Mutating an antibody Fv against a Caudoviricetes peptidase

The target is a peptidase from Caudoviricetes: MRKLEIESLEELEAIFREKTVDMTDNIREGIEEAMKNKKKTAILFEIFMDGMDTSFEISLASKEWITALENCLKHYGEWEMSDEAIDTYLLIKELKSKKL

The starting antibody, numbered sequentially along each chain: VH: QVQLPESGPRLVKPSETLSLTCSVSGESINNDDYTWTWIRQHPGKGLEWIGNIFYIGFVSYSPSLKTRLTISIDTSKNQFYLRLNSATAADTAVYYCARLSQPYSRSPGYDPGMDVWGQGTTVTVSS VL: DIVMTQSPLSLPVTPGEPASISCRSSQSLLNKRGYNLLDWYLQKPGQSPQLLIYLASNRASGVPDRFSGSGSGTYFTLKISRVEAEDVGVYYCMQSGKFLHTFGQGTKVEIK

Modelled complex:
Amino acid sequence: MRKLEIESLEELEAIFREKTVDMTDNIREGIEEAMKNKKKTAILFEIFMDGMDTSFEISLASKEWITALENCLKHYGEWEMSDEAIDTYLLIKELKSKKL
Amino acid sequence: QVQLPESGPRLVKPSETLSLTCSVSGESINNDDYTWTWIRQHPGKGLEWIGNIFYIGFVSYSPSLKTRLTISIDTSKNQFYLRLNSATAADTAVYYCARLSQPYSRSPGYDPGMDVWGQGTTVTVSS
Amino acid sequence: DIVMTQSPLSLPVTPGEPASISCRSSQSLLNKRGYNLLDWYLQKPGQSPQLLIYLASNRASGVPDRFSGSGSGTYFTLKISRVEAEDVGVYYCMQSGKFLHTFGQGTKVEIK
Repeated sequence: MRKLEIESLEELEAIFREKTVDMTDNIREGIEEAMKNKKKTAILFEIFMDGMDTSFEISLASKEWITALENCLKHYGEWEMSDEAIDTYLLIKELKSKKL
Repeated sequence: QVQLPESGPRLVKPSETLSLTCSVSGESINNDDYTWTWIRQHPGKGLEWIGNIFYIGFVSYSPSLKTRLTISIDTSKNQFYLRLNSATAADTAVYYCARLSQPYSRSPGYDPGMDVWGQGTTVTVSS
Repeated sequence: DIVMTQSPLSLPVTPGEPASISCRSSQSLLNKRGYNLLDWYLQKPGQSPQLLIYLASNRASGVPDRFSGSGSGTYFTLKISRVEAEDVGVYYCMQSGKFLHTFGQGTKVEIK
């Protein structure tokens, strides 16, 4: 789970729009961890905003995992990161075999 | 049952774009078990892999052709496409499409390689 | 790029005799699941290629048992235990690793 410190919601939106390798890794790894621990929710980020005493989490419910992993797979393919793409594809196949 | 006919112009002028279509029948191209492949064979020569496309739009290209090559997919038409820009006489070949089991999960029970091939279409690049 | 090298490039045979074709790769084709990502194809005269052997040693559907594949890592062999006239054509190995694919140069098998 990656911790993000931000000054505004506009900054948070910009971080997610950029589609970096680190963000893609965090999404894949968060879903993989949730799968290993048999959770129904993958917690991806904890967000700390300047001027707030509390944090909030960004998470994905299990019904969203296949779509999220397919987006990760597309990005890893575009970046020619074949090992990460293979790992992502195998997670997708595992999820589909259990949800038929 | 699965068939992969290739189609497109048989004669292409130098510097123009070589464009081919592979029409998939007998199964959905929107299938995460397969990648969809273009291969060519120059007159009297061996097979040359051109590139692959996965159903979500992820592509792999031969390094020698990458700068001129676009492969795309239209799942609603059950087709995938080859575009090769700036054609020269060196692009004269028989072009095949084929179905390849997804290499990421290959195992003996599931992934038999390129088990279905098109008939091939000859493209000549000439003035 | 993985380079695939076949030997021999031309193989004249007499029907009834064995034949052997080798394929070397510049890198190991063994994946992390223990399978060799190496396939063999035959292109008979005037036809599209057809799959013979996948994952180094598995015969495709409808392929006679006189065809066998073996090898691991960087060196692979296709054997025909008793060549028949219908076996003439060009044999190709192909690697399928890491989203890129490479054919060998081909081995032309012809009678006599």

All structures and outcomes here are computed predictions of the interface, and none has been checked by experiment.

What happens on changing heavy aspartate 33 to methionine and heavy isoleucine 56 to glutamine?

Result: The design scores below the starting antibody, which remains the incumbent, or best design so far. Neither can be placed reliably on the target, so contacts cannot explain the difference.

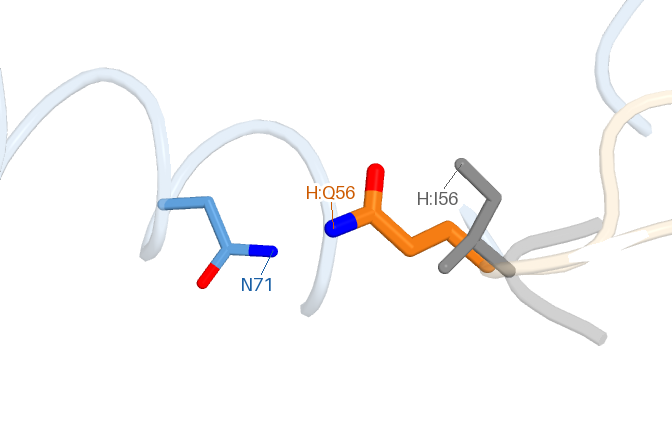
Heavy isoleucine 56 to glutamine near target Asn71, with the old binder overlaid on the new pose (old side chain gray, new orange, target blue). Each close-up shows one of several predicted models, with close polar atoms joined by dashes; the text goes by what most predictions agree on, which may be fewer bonds.

What about heavy isoleucine 56 to tyrosine with heavy phenylalanine 58 to tyrosine?

Result: The pair is predicted to be beneficial, and this design becomes the incumbent. A defined pose now emerges. Heavy Tyr56 rests against target Glu70, Leu73 and Lys74, while heavy Tyr58 covers target Lys74, Gly77 and Glu78 and hydrogen bonds to the Gly77 backbone. Broad rings with polar tips plausibly suit this helical surface, though neither mutation can be credited alone.

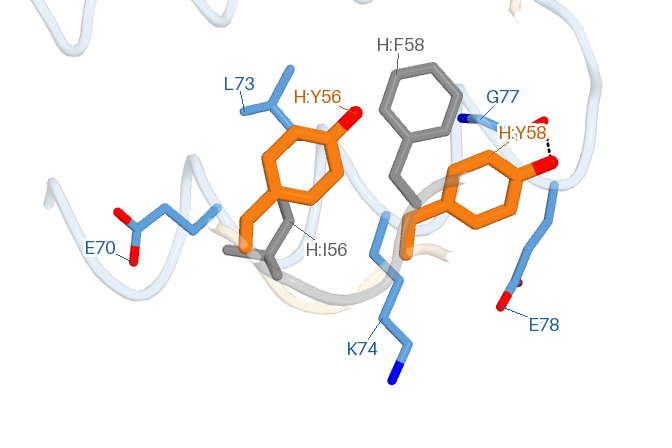
Heavy isoleucine 56 and phenylalanine 58, each changed to tyrosine, with target Glu70, Leu73, Lys74, Gly77 and Glu78.

How do heavy aspartate 33 to asparagine and heavy tyrosine 55 to phenylalanine fare?

Result: The design scores far below the incumbent and is dropped. Heavy Asp33 forms a salt bridge with target Lys93, and heavy Tyr55 lies against target Glu70 and Tyr89. The replacements keep similar shapes, yet the pose becomes uncertain, suggesting that the charge, the hydroxyl or both matter.

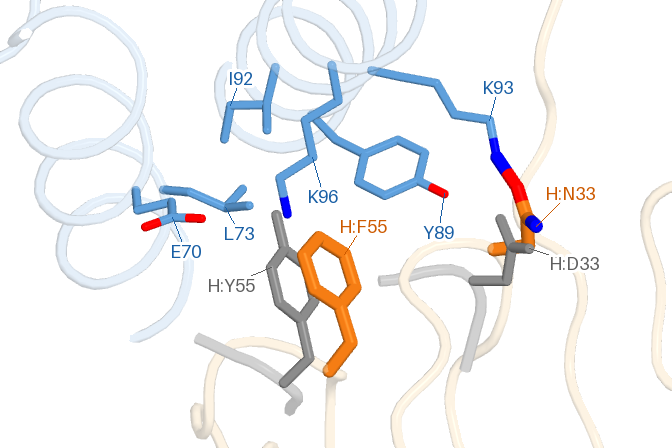
Heavy aspartate 33 to asparagine and tyrosine 55 to phenylalanine, with target Glu70, Tyr89 and Lys93.

What does light arginine 33 to proline do?

Result: It is predicted to be very harmful and is not kept. Light Arg33 pairs with target Asp87 and leans on target Ile86 and Leu90, whereas the mutant has no dependable pose. Proline removes both charge and reach, and may also distort the loop.

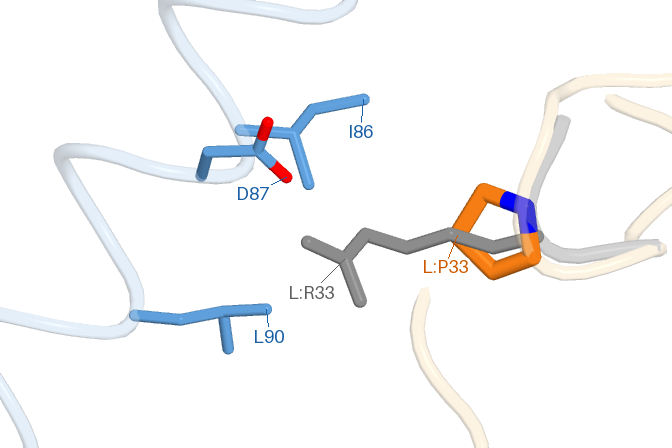
Light arginine 33 to proline, overlaid on the earlier pose with target Ile86, Asp87 and Leu90.

What follows from heavy aspartate 33 to arginine with light phenylalanine 99 to tyrosine?

Result: Together they are predicted to destabilize the complex greatly, so the incumbent stays. Arginine would put a positive charge by target Lys93, the salt-bridge partner of heavy Asp33. Light Phe99 nestles against target Tyr76, Gly77, Glu80, Ser82 and Ala85, where an added hydroxyl might not fit. Either could explain why the model no longer settles on a pose.

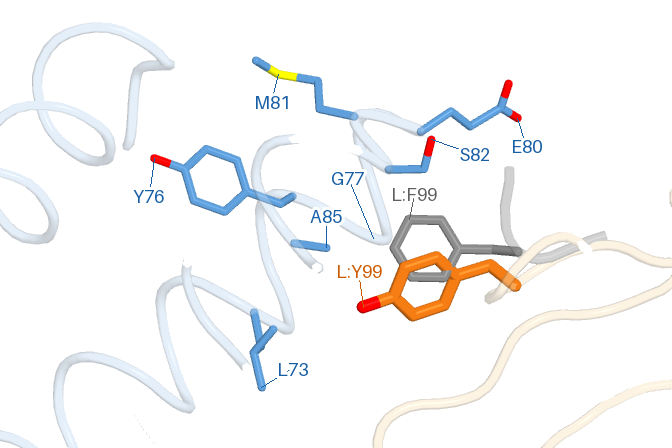
Light phenylalanine 99 to tyrosine, overlaid on the earlier pose with target Tyr76, Gly77, Glu80, Ser82 and Ala85.

How does heavy tyrosine 56 to asparagine compare?

Result: This design is much less likely to bind, by the model, and heavy Tyr56 is retained. The mutant cannot be positioned with confidence. Asparagine is probably too small to span target Glu70, Leu73 and Lys74 as the ring does.

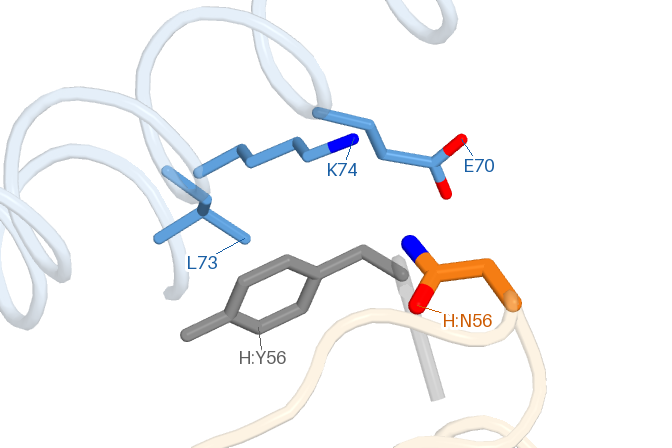
Heavy tyrosine 56 to asparagine, overlaid on the earlier pose with target Glu70, Leu73 and Lys74.

What is the effect of heavy tyrosine 55 to valine plus heavy tyrosine 58 to leucine?

Result: The pair is predicted to be strongly deleterious and is discarded. Heavy Tyr55 contacts target Glu70 and Tyr89, and heavy Tyr58 lies along the target helix, bonding to its Gly77 backbone. Smaller aliphatic side chains offer less surface and no hydroxyl, which may be why the pose becomes unreliable.

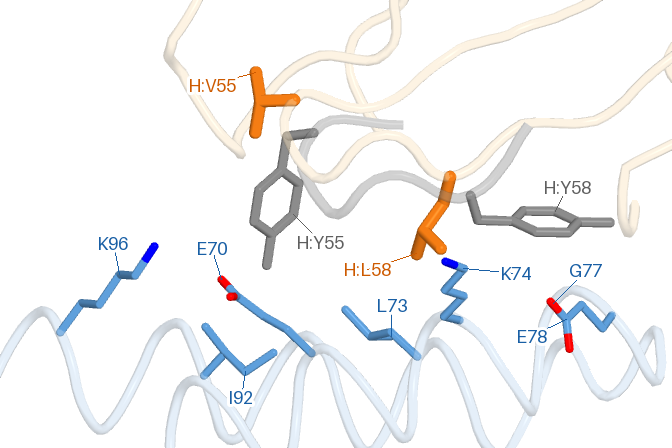
Heavy tyrosine 55 to valine and tyrosine 58 to leucine, overlaid on the earlier pose with target Glu70, Lys74, Gly77 and Glu78.

What about heavy aspartate 32 to glycine with light arginine 33 to leucine?

Result: The design scores far below the incumbent, which stands. Heavy Asp32 forms salt bridges with target Lys93 and Lys96, as light Arg33 does with target Asp87. Neither replacement is charged, and no clear pose remains. Lost charge pairing is a likely cause, but each mutation's share is unknown.

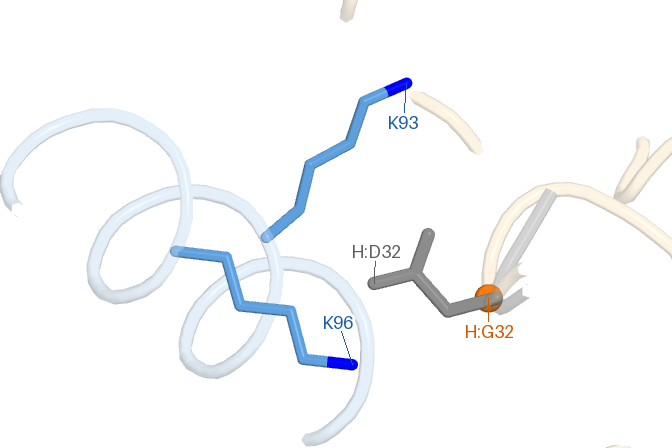
Heavy aspartate 32 to glycine, with target Lys93 and Lys96.

What does light glycine 97 to arginine do?

Result: It is predicted to stabilize the complex and is carried forward. Light Gly97 makes no lasting contact, whereas Arg97 hydrogen bonds to target Ser82 through both backbone and side chain and forms a salt bridge with target Asp83. These additions apparently outweigh the lost contact between heavy Tyr55 and target Glu70.

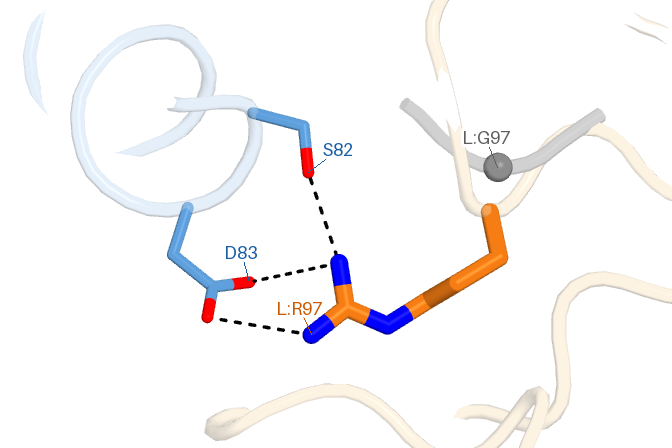
Light glycine 97 to arginine, with target Ser82 and Asp83.

How do light arginine 97 to leucine and light phenylalanine 99 to leucine fare?

Result: They are predicted to be very harmful together, and neither is kept. The pose is now uncertain. Leucine cannot reproduce the salt bridge from light Arg97 to target Asp83, and it may cover target Gly77, Glu80, Ser82 and Ala85 less well than the flat ring of light Phe99.

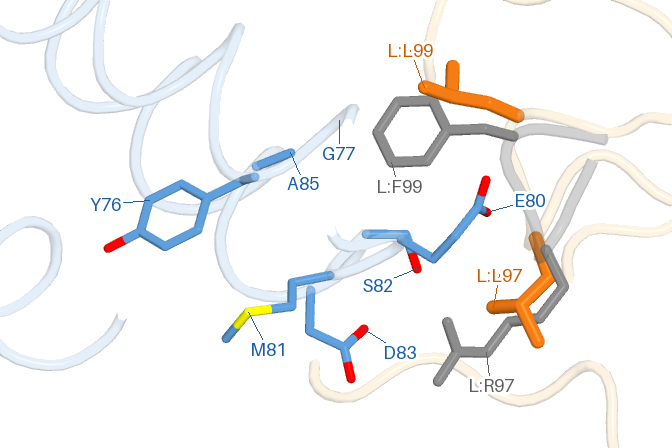
Light arginine 97 and phenylalanine 99, each changed to leucine, overlaid on the earlier pose with target Gly77, Glu80, Ser82, Asp83 and Ala85.

What happens with light phenylalanine 99 to glutamate?

Result: By the model, this design is far less likely to bind, so light Phe99 stays. Glutamate gives up the ring's packing and would bring negative charge close to target Glu80. Both effects could contribute to the lack of a trustworthy pose.

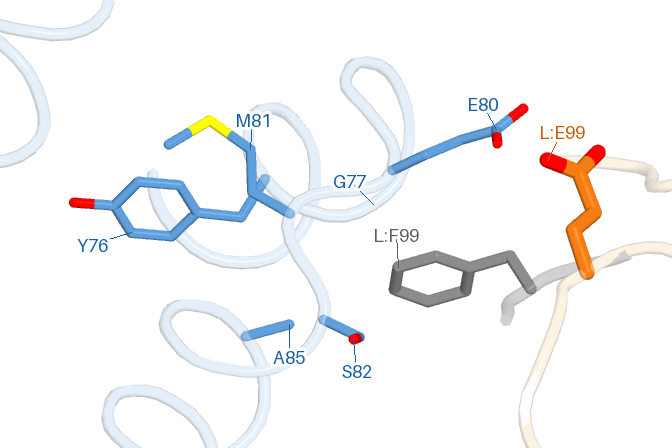
Light phenylalanine 99 to glutamate, with target Tyr76, Gly77, Glu80, Ser82 and Ala85.

What comes of heavy serine 107 to isoleucine with light asparagine 31 to arginine?

Result: The design scores far below the incumbent and is set aside. Heavy position 107 has no persistent target contact before or after. Light Asn31 only grazes target Asp83 and Ile86, while Arg31 forms salt bridges with target Asp83 and Asp87 and rests on Ile86. The heavy chain also gains contacts with target Leu73 and Glu80. However, light Lys32 loses target Asp83, and light Arg33 loses target Asp87 and Leu90. The new arginine may displace its neighbors, though the contacts do not fully explain so large a drop.

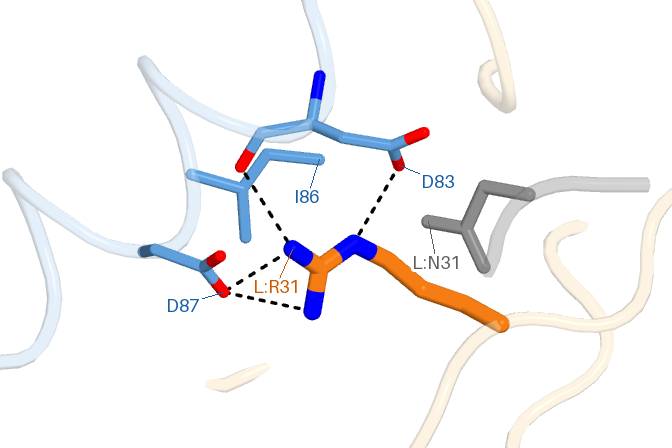
Light asparagine 31 to arginine, with target Asp83, Ile86 and Asp87.

What is the effect of light lysine 32 to histidine plus light lysine 98 to glutamine?

Result: The pair is predicted to be helpful and joins the incumbent. Light Lys32 simply lies against target Asp83, while His32 hydrogen bonds to target Asp83 and Asp87 and also contacts Ile86. Heavy Tyr55 regains target Glu70. Light position 98 holds no steady contact either way, so the compact, polar histidine is the likelier contributor, although it is not tested alone.

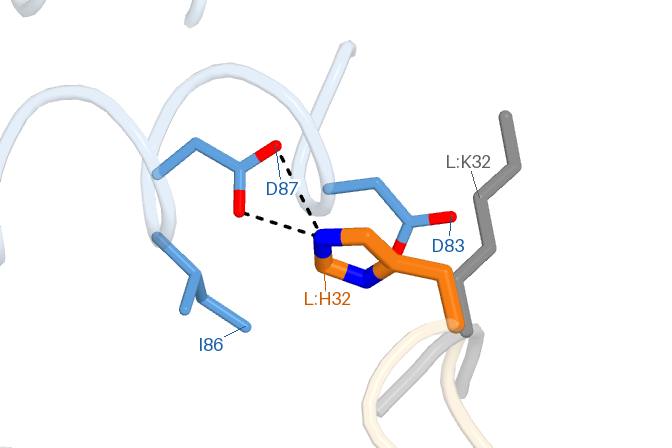
Light lysine 32 to histidine, with target Asp83, Ile86 and Asp87.

How do heavy serine 60 to lysine and light leucine 100 to valine compare?

Result: The design scores above the incumbent and replaces it. Neither original residue engages the target consistently. Heavy Lys60 now forms a salt bridge with target Glu80 and hydrogen bonds to the target Gly77 backbone, while the backbone of light Val100 bonds to that same glutamate. Heavy Tyr58 adds hydrogen bonding to target Glu78, and heavy Tyr55 again loses target Glu70. Holding target Glu80 from both chains may explain the joint gain.

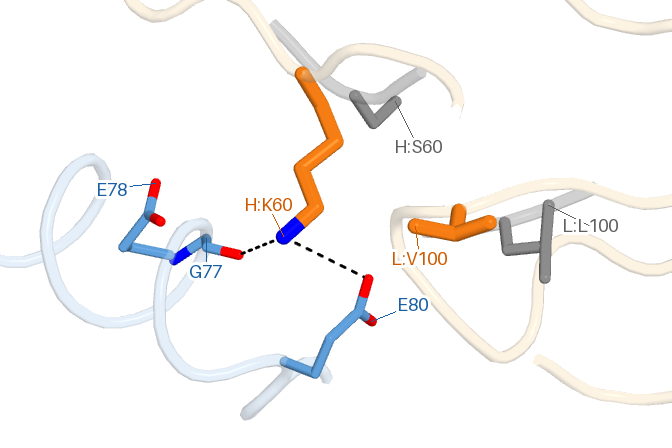
Heavy serine 60 to lysine and light leucine 100 to valine, with target Gly77, Glu78 and Glu80.

What does light valine 100 to threonine do?

Result: It is predicted to be roughly neutral, and the incumbent keeps valine. Light Thr100 preserves the backbone hydrogen bond to target Glu80 and also bonds to it through the hydroxyl. That bond may only repay the cost of shedding water.

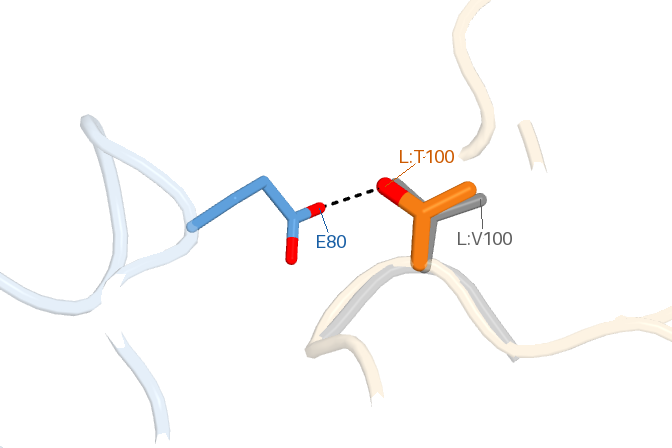
Light valine 100 to threonine, with target Glu80.

What happens with light arginine 33 to tyrosine?

Result: The mutation is predicted to be harmless but brings no clear gain, so arginine stays. Light Tyr33 replaces the salt bridge to target Asp87 with a hydrogen bond and sits against target Ile86 and Leu90. Light His32 meanwhile loses some contact with target Asp83, Ile86 and Asp87. The gains and losses appear to cancel.

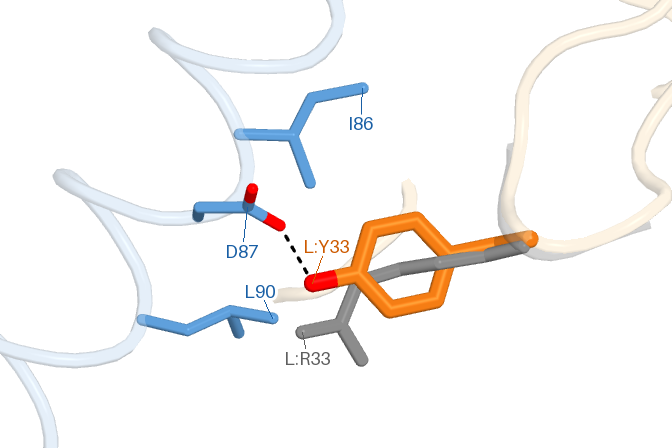
Light arginine 33 to tyrosine, with target Ile86, Asp87 and Leu90.

The best design overall is: VH: QVQLPESGPRLVKPSETLSLTCSVSGESINNDDYTWTWIRQHPGKGLEWIGNIFYYGYVKYSPSLKTRLTISIDTSKNQFYLRLNSATAADTAVYYCARLSQPYSRSPGYDPGMDVWGQGTTVTVSS VL: DIVMTQSPLSLPVTPGEPASISCRSSQSLLNHRGYNLLDWYLQKPGQSPQLLIYLASNRASGVPDRFSGSGSGTYFTLKISRVEAEDVGVYYCMQSRQFVHTFGQGTKVEIK

It carries heavy Tyr56, Tyr58 and Lys60 and light His32, Arg97, Gln98 and Val100. It scores far above the start, with a confidently predicted interface.

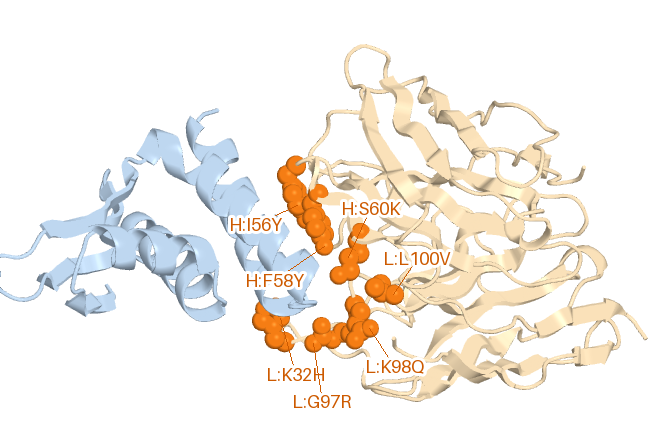
The whole final complex, with the target pale blue, the binder pale orange and side chains that differ from the start as orange spheres.

The predictions favor a binder that matches this target's two oppositely charged patches. Target Lys93 and Lys96 call for acidic partners, supplied by heavy Asp32 and Asp33. The acidic stretch from target Glu78 to Asp87 suits positive charges and hydrogen bond donors: heavy Lys60 and framework Lys66, and light His32, Arg33 and Arg97. Light position 33 appears to need a large side chain with a polar tip, since tyrosine serves about as well as arginine. Light position 100 bonds through its backbone and accepts valine or threonine.

The predictions also favor aromatic rings against the target's helices, namely heavy Tyr55, Tyr56 and Tyr58 and light Phe99, with single mutations supporting heavy Tyr56 and light Phe99 most directly. They argue against shrinking these rings, placing an acid at light 99 or putting proline at light 33. Paired mutations further caution against removing the heavy aspartates or crowding the acidic patch with another arginine at light 31.